# A nanobody against a Caenorhabditis C-type lectin domain

The target is a C-type lectin domain-containing protein from Caenorhabditis. The site is a patch of strands and adjoining loops, rich in aromatic side chains, and the binder is a 120-residue nanobody.

Target sequence: MNSLFFISLLFSIFYAKTATATCSTNFTPFQGLNYALIPTNADWDTSLVACQDCGADMMGMPYGDNKTFVEQTLGVNTVAWDTAWVNIKSDGWCSFYTFKSNKQFFGTNCESTAAYVLCVKN

Starting nanobody: EVQLVESGGGLVQPGRSLTLSCAASGFTEGGWQTGWYRQAPGKQRELVAAIQDDFVFYIDSVRGRFTISRDNAKNSIYLQMNSLRPEDTALYYCARFRFDEDDNKIIFYWGQGTQVTVSS

In silico complex, binder last:
Amino acid sequence: MNSLFFISLLFSIFYAKTATATCSTNFTPFQGLNYALIPTNADWDTSLVACQDCGADMMGMPYGDNKTFVEQTLGVNTVAWDTAWVNIKSDGWCSFYTFKSNKQFFGTNCESTAAYVLCVKN
Amino acid sequence: EVQLVESGGGLVQPGRSLTLSCAASGFTEGGWQTGWYRQAPGKQRELVAAIQDDFVFYIDSVRGRFTISRDNAKNSIYLQMNSLRPEDTALYYCARFRFDEDDNKIIFYWGQGTQVTVSS
Repeated sequence: MNSLFFISLLFSIFYAKTATATCSTNFTPFQGLNYALIPTNADWDTSLVACQDCGADMMGMPYGDNKTFVEQTLGVNTVAWDTAWVNIKSDGWCSFYTFKSNKQFFGTNCESTAAYVLCVKN
Repeated sequence: EVQLVESGGGLVQPGRSLTLSCAASGFTEGGWQTGWYRQAPGKQRELVAAIQDDFVFYIDSVRGRFTISRDNAKNSIYLQMNSLRPEDTALYYCARFRFDEDDNKIIFYWGQGTQVTVSS
């Protein structure tokens, strides 16, 4: 391997790192984990990448205390009918959490646009 | 064993109304949601509206024009479609579905579909 190849490889690695290492989203601690609501305005797959760019996973459908936390803390500035992707994807169908509502809905198109994604990390 | 039968589709002019009906049978467990889906020519099937108990959900393109409702005595779900547009042209499906936590999977049962065509 010559020096030109090494310089090109290092530049690509450095450029890729700086482009993908930036996560400006603040995560909020709750019950031993860290959570974020990221305003992606994107489909499910793009929204998953947004979580992963922050070193996080997409959160499952919240219930119980987690639902209260998501609704009242992460979603304090959301409006009725705002949607957030959750980690439910099956046979081309996806699910999102719906803010300021009584029930969660399963079975929307993964290619649809949701306003947010729910992320979780250790 | 489970069945979903749609009816009420047809050819209508823009601005007119239709009511779709879905008769359900053979569902014995709780936890099911019910919805109307549509598939336009050359497109993937998409959610239109869903109902569970008092909760209703609509996609943005139909909110304010379409109304989902149910009649538990008849095991039936309805979609009232007002102010129809050419882009509402699709095969409309009734579906029942639930989330299976063990498999992290959405389980669907589909009807056969009823055609709605909105054209001059």

Residues are numbered sequentially along each chain, with no antibody numbering scheme. All structures and effects described here come from computational prediction, and none has been measured.

At the start, the nanobody's framework residues Tyr37, Arg45 and Trp110 gather around target Trp93. CDR3 covers target Ile88, Trp93 and Phe105 through Gly107, while CDR2 spans target Trp81, Phe96, Lys103 and Phe105. From CDR1, Gln33 hydrogen-bonds to the target backbone. Each mutant is made from the best design so far, the incumbent, and compared with it.

## CDR3 and CDR1 around target Trp93 and Phe105

The binder with F97L+F108L is predicted to underperform the incumbent by a wide margin. Binder Phe97 originally lies against target Phe105 and Phe106, and binder Phe108 against target Trp93 and Gly107. The mutant cannot be placed reliably on the target, so lost aromatic surface is only a possible cause, and neither leucine can be singled out.

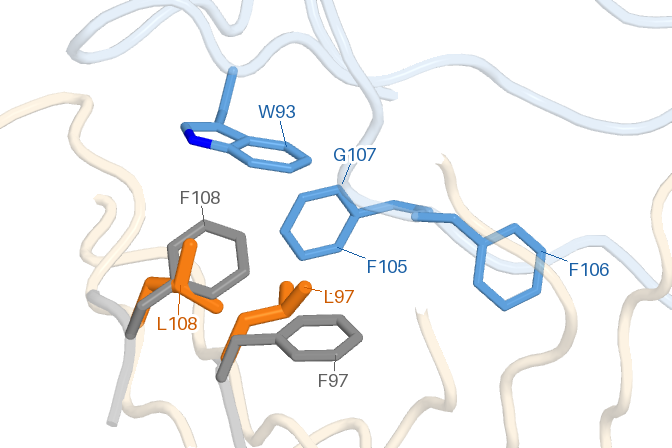
F97L+F108L, with old side chains in gray, new ones in orange, and target Trp93, Phe105, Phe106 and Gly107 in blue. Each close-up shows one of several predicted models, with close polar atoms joined by dashes; some don't hold up in repeat predictions, and the text doesn't count them.

Predicted affinity following Q33N+I106L turns out lower. Binder Gln33 reaches the backbone of target Gln104 and Phe106, whereas asparagine, one methylene shorter, makes no lasting contact. Binder Leu106 keeps target Ile88 and Trp93 but gives up Cys94 and Gly107. The salt bridge from binder Asp53 to target Lys103 also goes, suggesting that these conservative changes disturb the wider fit.

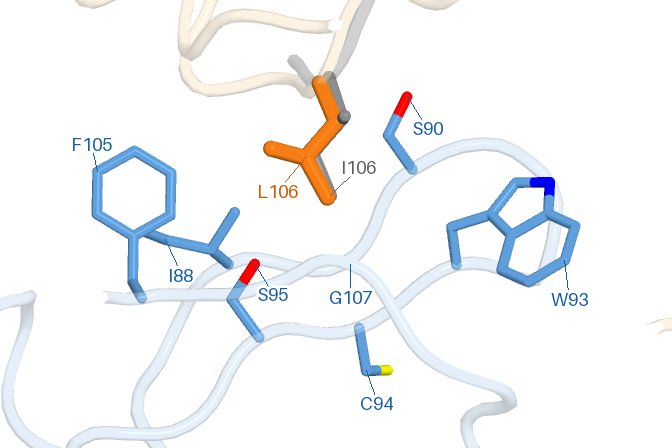
I106L among target Ile88, Trp93, Cys94 and Gly107.

## CDR2 and the loop around target Lys103

The Q52A+F55T variant gains affinity in the prediction and becomes the incumbent. Binder Gln52 only grazes target Lys103 and Gln104, while alanine settles against that lysine. Binder Thr55 retains the phenylalanine's contact with target Lys103 but not Ser101. Smaller side chains may let CDR2 sit more comfortably against this loop, although binder Leu47 and Phe97 both lose their packing against target Phe105.

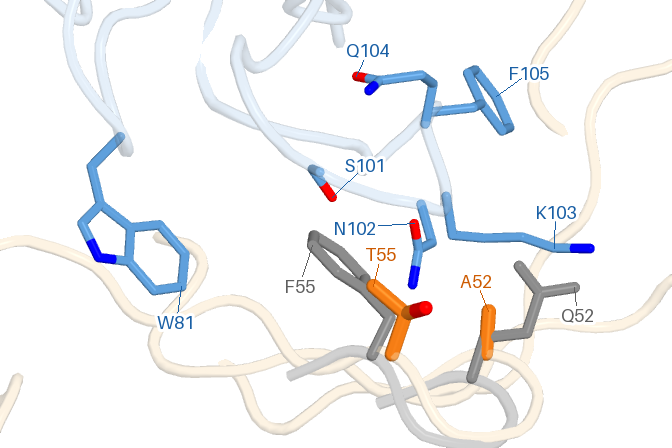
Q52A+F55T beside target Ser101, Lys103 and Gln104.

Now take Q33W+D53E, which is predicted to hurt binding. Binder Glu53 preserves the salt bridge to target Lys103. Binder Trp33 lies against target Phe105 and Phe106 but lacks glutamine's backbone hydrogen bond, and binder Ile106 loses its own bond to target Ser90. The added aromatic contact seems a poor exchange for these polar ones.

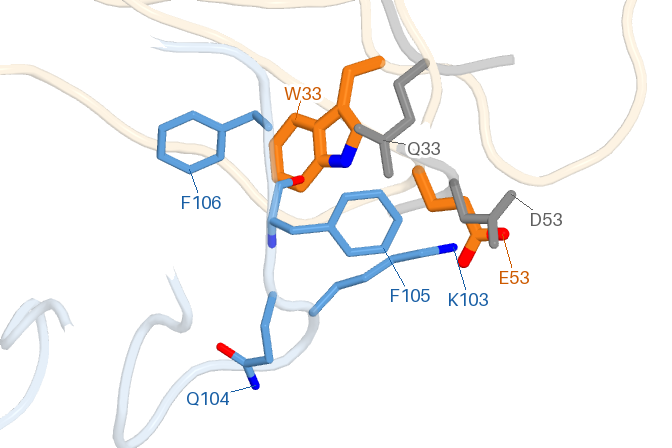
Q33W+D53E with target Lys103, Gln104, Phe105 and Phe106.

Put simply, T55Y+K105Q is expected to make this binder stick less tightly. Binder Tyr55 touches target Ser101 as well as Lys103, much as the original phenylalanine does, and binder residue 105 only brushes target Ser90 either way. A large ring at 55 may be unwelcome, but the contacts show no clear penalty.

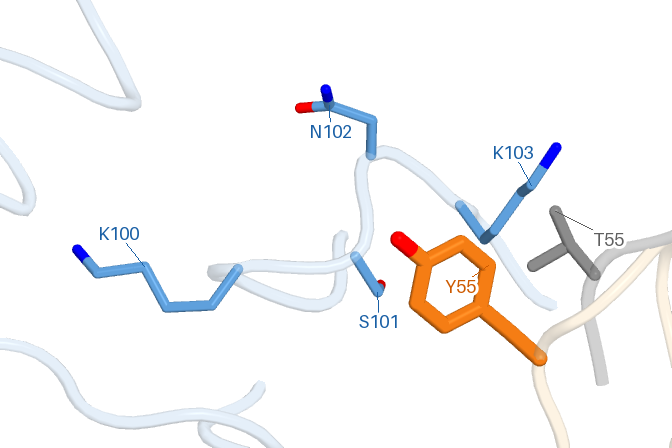
T55Y next to target Ser101, Asn102 and Lys103.

T55Y+E101G yields a binder modelled to grip less firmly than the incumbent. Here the tyrosine spreads over target Trp81, Thr98, Ser101, Lys103 and Phe105, while binder Arg63 leaves target Trp81. Glycine removes binder Glu101's faint contact with target Tyr63 and may loosen CDR3. Tyrosine is common to both setbacks, though never tested alone, and its broader footprint brings no net benefit here.

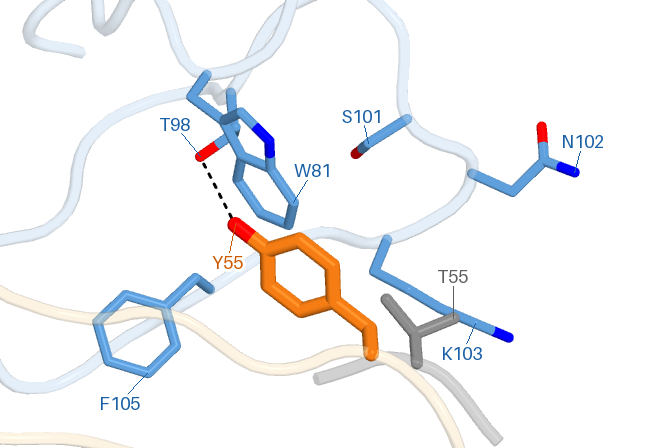
T55Y with target Trp81, Thr98, Ser101, Lys103 and Phe105.

## Target Phe105, Phe106 and the nearby backbone

The binder with Q33W+F57Y falls short of the incumbent in predicted binding. Binder Tyr57 keeps target Trp81 and Phe96 and adds Phe105. Binder Trp33 rests on target Lys103 and Phe105, again without a backbone hydrogen bond. That recurring loss makes the tryptophan the likelier culprit.

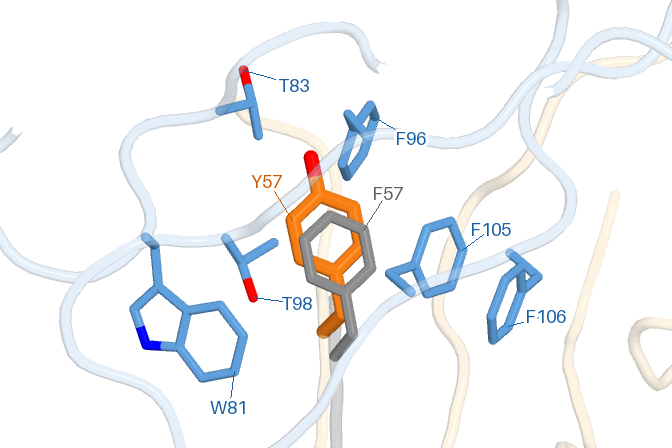
F57Y among target Trp81, Phe96 and Phe105.

Computed affinity following Q33H+F97L comes out lower. Binder His33 stays against target Phe105 but loses the bond to the Gln104 backbone, and binder residue 97 is marginal to the interface before and after. Histidine can form hydrogen bonds, so the problem may be that its ring cannot match the reach and orientation of glutamine's amide.

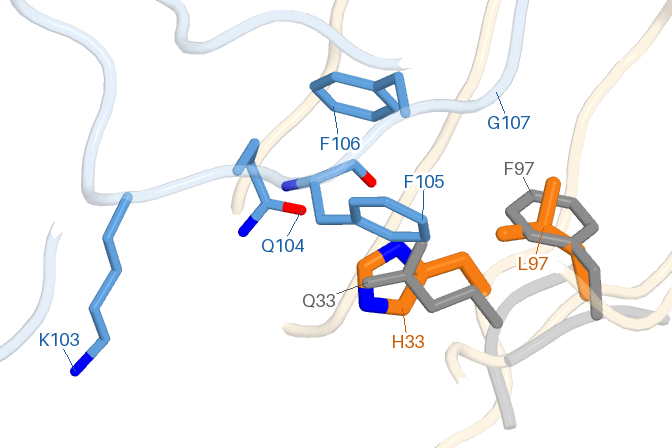
Q33H+F97L along target Gln104, Phe105, Phe106 and Gly107.

The I51W+F99V variant is predicted to lose affinity. Binder Trp51 adds considerable bulk for only a glancing contact with target Phe105. Binder Val99 meets target Phe106 instead of Ile88, and binder Ile106 loses its backbone bond to target Ser90. Valine may be too short here, or the tryptophan may disturb CDR2.

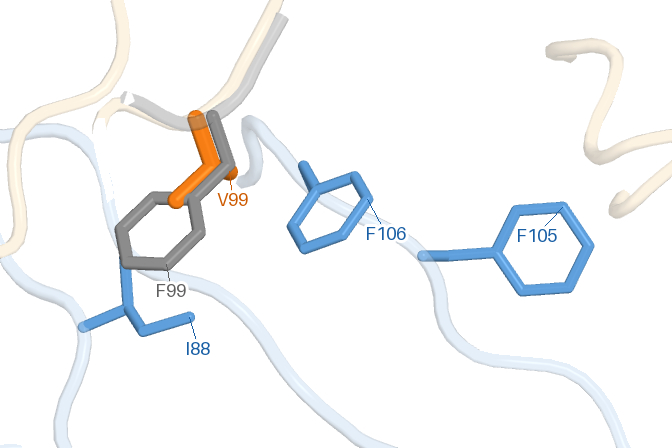
F99V near target Ile88, Phe105 and Phe106.

## Binder position 55 and the target's Ile88 to Trp93 surface

T55W+I106L yields a binder expected to grip far less firmly. In the incumbent, binder Ile106 nestles among target Ile88, Ser90 and Trp93, with a backbone hydrogen bond to Ser90. Leucine loses that serine entirely and picks up target Phe105, while binder Trp55 trades target Lys103 for Trp81 and Phe106. Such different neighbours suggest that the nanobody has shifted.

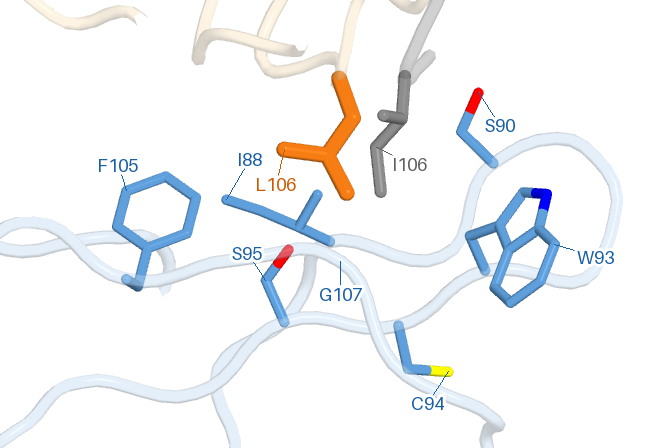
I106L with target Ile88, Ser90, Trp93 and Phe105.

In short, Q33N+T55K makes the modelled binder stick much less tightly. No dependable bound structure emerges, so there are no new contacts to inspect. Asparagine may again fall short of the target backbone, and binder Lys55 would put a positive charge where threonine touches target Lys103.

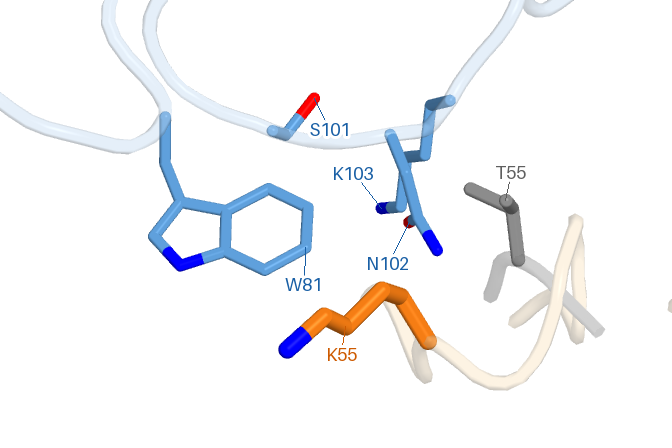
T55K with target Trp81, Ser101 and Lys103.

T55V+I106L gives a binder whose predicted grip is far weaker than the incumbent's. Binder Val55, close to threonine in size, keeps target Lys103 and adds Phe105. Binder Leu106 gains target Phe106 but again loses both its packing and its hydrogen bond with Ser90. Every mutant carrying this leucine fares poorly, which suggests that isoleucine's branching near the backbone suits this surface.

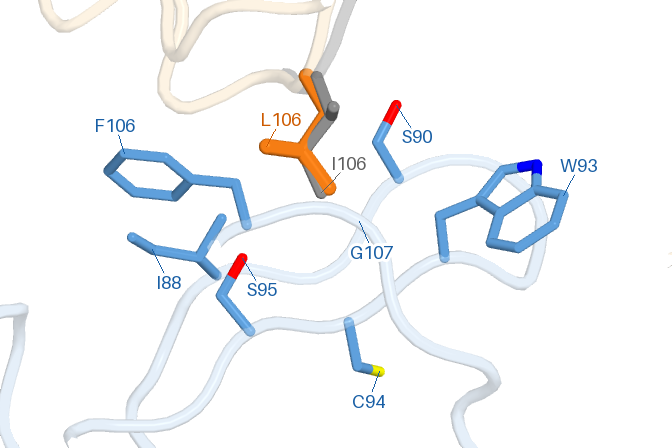
I106L beside target Ile88, Ser90, Trp93 and Phe106.

## The CDRs across the target's aromatic face

The binder with F57Y+F99Y is predicted to outbind the incumbent, and both mutations are carried forward. Binder Tyr57 keeps target Phe96 and exchanges Trp81 for Phe105. Binder Tyr99 spans target Ile88 and Phe106, whereas the phenylalanine it replaces reaches only Ile88. Neither hydroxyl shows a hydrogen bond to the target, so the gain may come from ring placement.

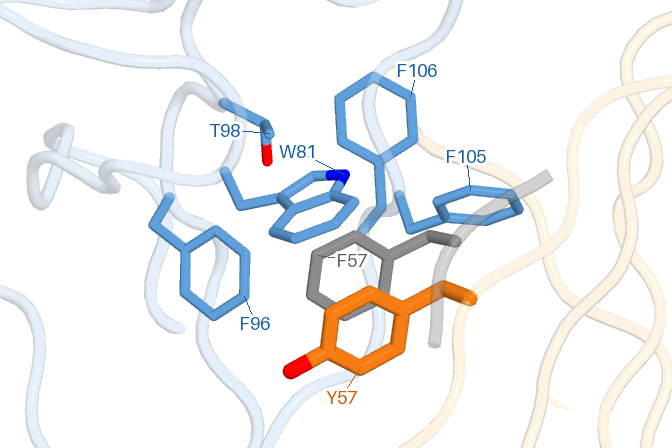
F57Y with target Trp81, Phe96, Phe105 and Phe106.

Predicted affinity following Y57F+F97L turns out essentially unchanged, and the incumbent stays. Binder Phe57 touches target Phe96 and Phe105 just as tyrosine does, and binder Leu97 makes fuller contact with target Phe106. Binder Gln33 loses its bond to target Gln104 but retains the one to Phe106. Unless opposing effects cancel, the binder needs neither the hydroxyl at 57 nor the ring at 97.

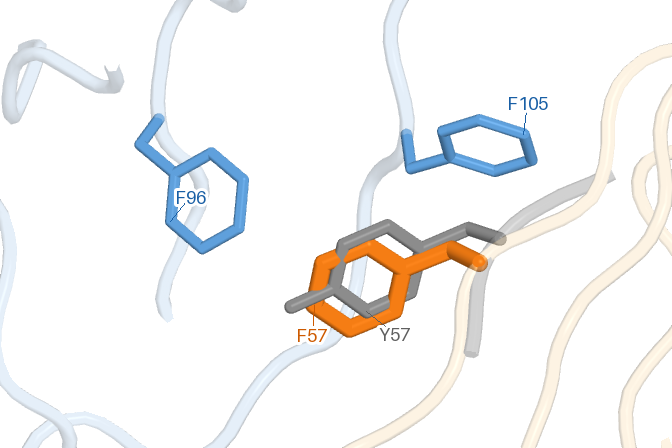
Y57F beside target Phe96 and Phe105.

The D53W+I106Y variant loses a great deal of computed affinity. It removes the charge that pairs binder Asp53 with target Lys103 and puts a large ring where binder Ile106 fits among target Ile88, Ser90, Trp93 and Phe106. Either could be damaging, but the modelled complex is too uncertain to say which.

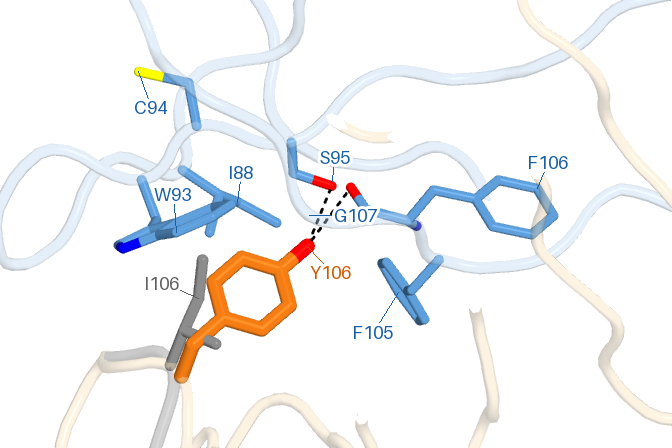
I106Y with target Ile88, Trp93 and Phe106.

Consider Q33V+I51Y, which is predicted to hurt binding badly. Binder Val33 still touches target Phe106, but its side chain cannot replace glutamine's hydrogen bonds to the backbone of target Gln104 and Phe106. Binder Tyr51 finds no stable partner, and neighbouring Ala52 and Thr55 come away from target Phe105. A lost polar anchor and a displaced CDR2 are both plausible causes.

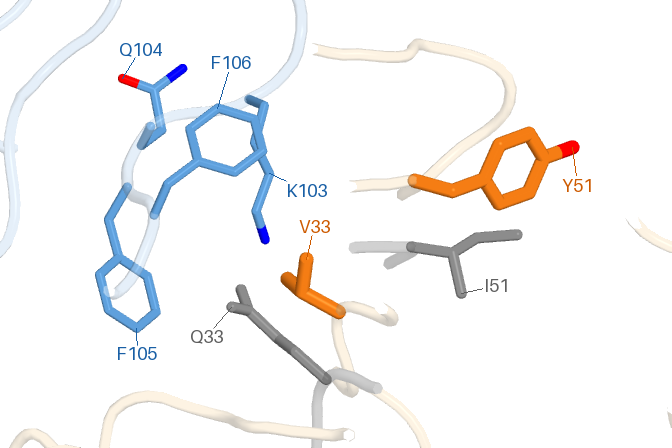
Q33V+I51Y near target Lys103, Gln104, Phe105 and Phe106.

Put simply, E29F+F97V is predicted to make the binder stick more tightly, and this mutant becomes the incumbent. Binder Val97 sits against target Phe106, which the larger phenylalanine only skims. Binder Arg63 returns to target Trp81, while binder Gln33 gives up its bond to target Gln104. Binder residue 29 has no persistent target contact in either form, so the contacts cannot explain any contribution it makes, and valine cannot take sole credit.

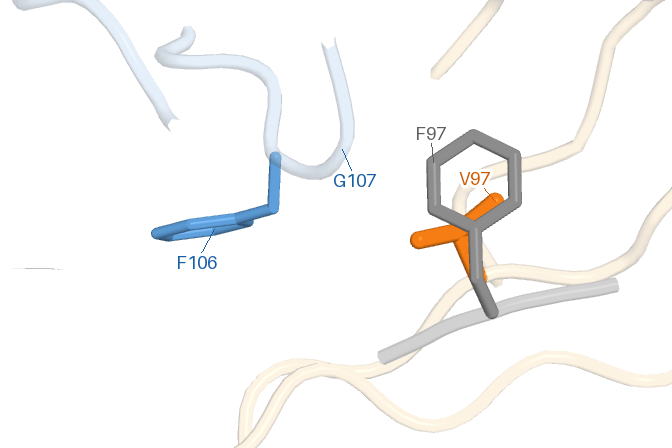
F97V next to target Phe106 and Gly107.

## The interface as a whole

The best design overall carries E29F+Q52A+F55T+F57Y+F97V+F99Y and is predicted to bind far better than the starting nanobody.

Final sequence: EVQLVESGGGLVQPGRSLTLSCAASGFTFGGWQTGWYRQAPGKQRELVAAIADDTVYYIDSVRGRFTISRDNAKNSIYLQMNSLRPEDTALYYCARVRYDEDDNKIIFYWGQGTQVTVSS

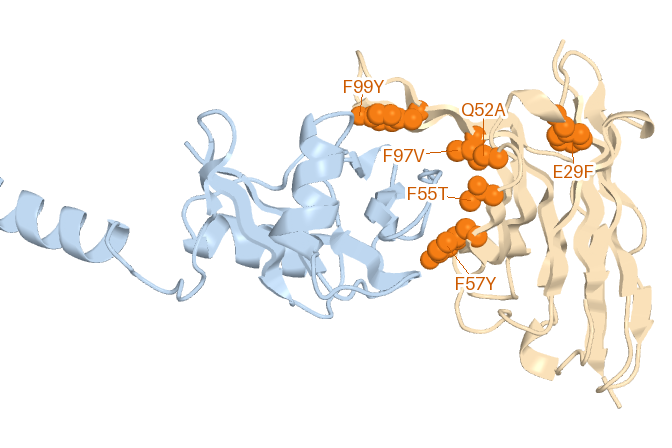
The final complex, with the target in pale blue, the binder in pale orange, and side chains that differ from the start as orange spheres.

The predictions favor a binder that covers this target's aromatic side chains while hydrogen-bonding to the adjacent backbone. Binder Tyr37, Arg45, Phe108 and Trp110 surround target Trp93, and the backbone of binder Arg45 and Leu47 bonds to target Asn109, although of these binder residues only Phe108 is ever mutated. Among the varied positions, the favored designs keep glutamine at 33 for the target backbone, aspartate at 53 for target Lys103, and isoleucine at 106 for target Ile88, Ser90 and Trp93. They carry aromatic rings at 57 and 99, small side chains at 52 and 55, and can use a compact hydrophobic one at 97.

The predictions argue against replacing binder Gln33 or Ile106, even conservatively, against large rings at 51, 53 or 55, and against a positive charge beside target Lys103. Because every mutant carries a pair of mutations, each of these single-position preferences remains an inference.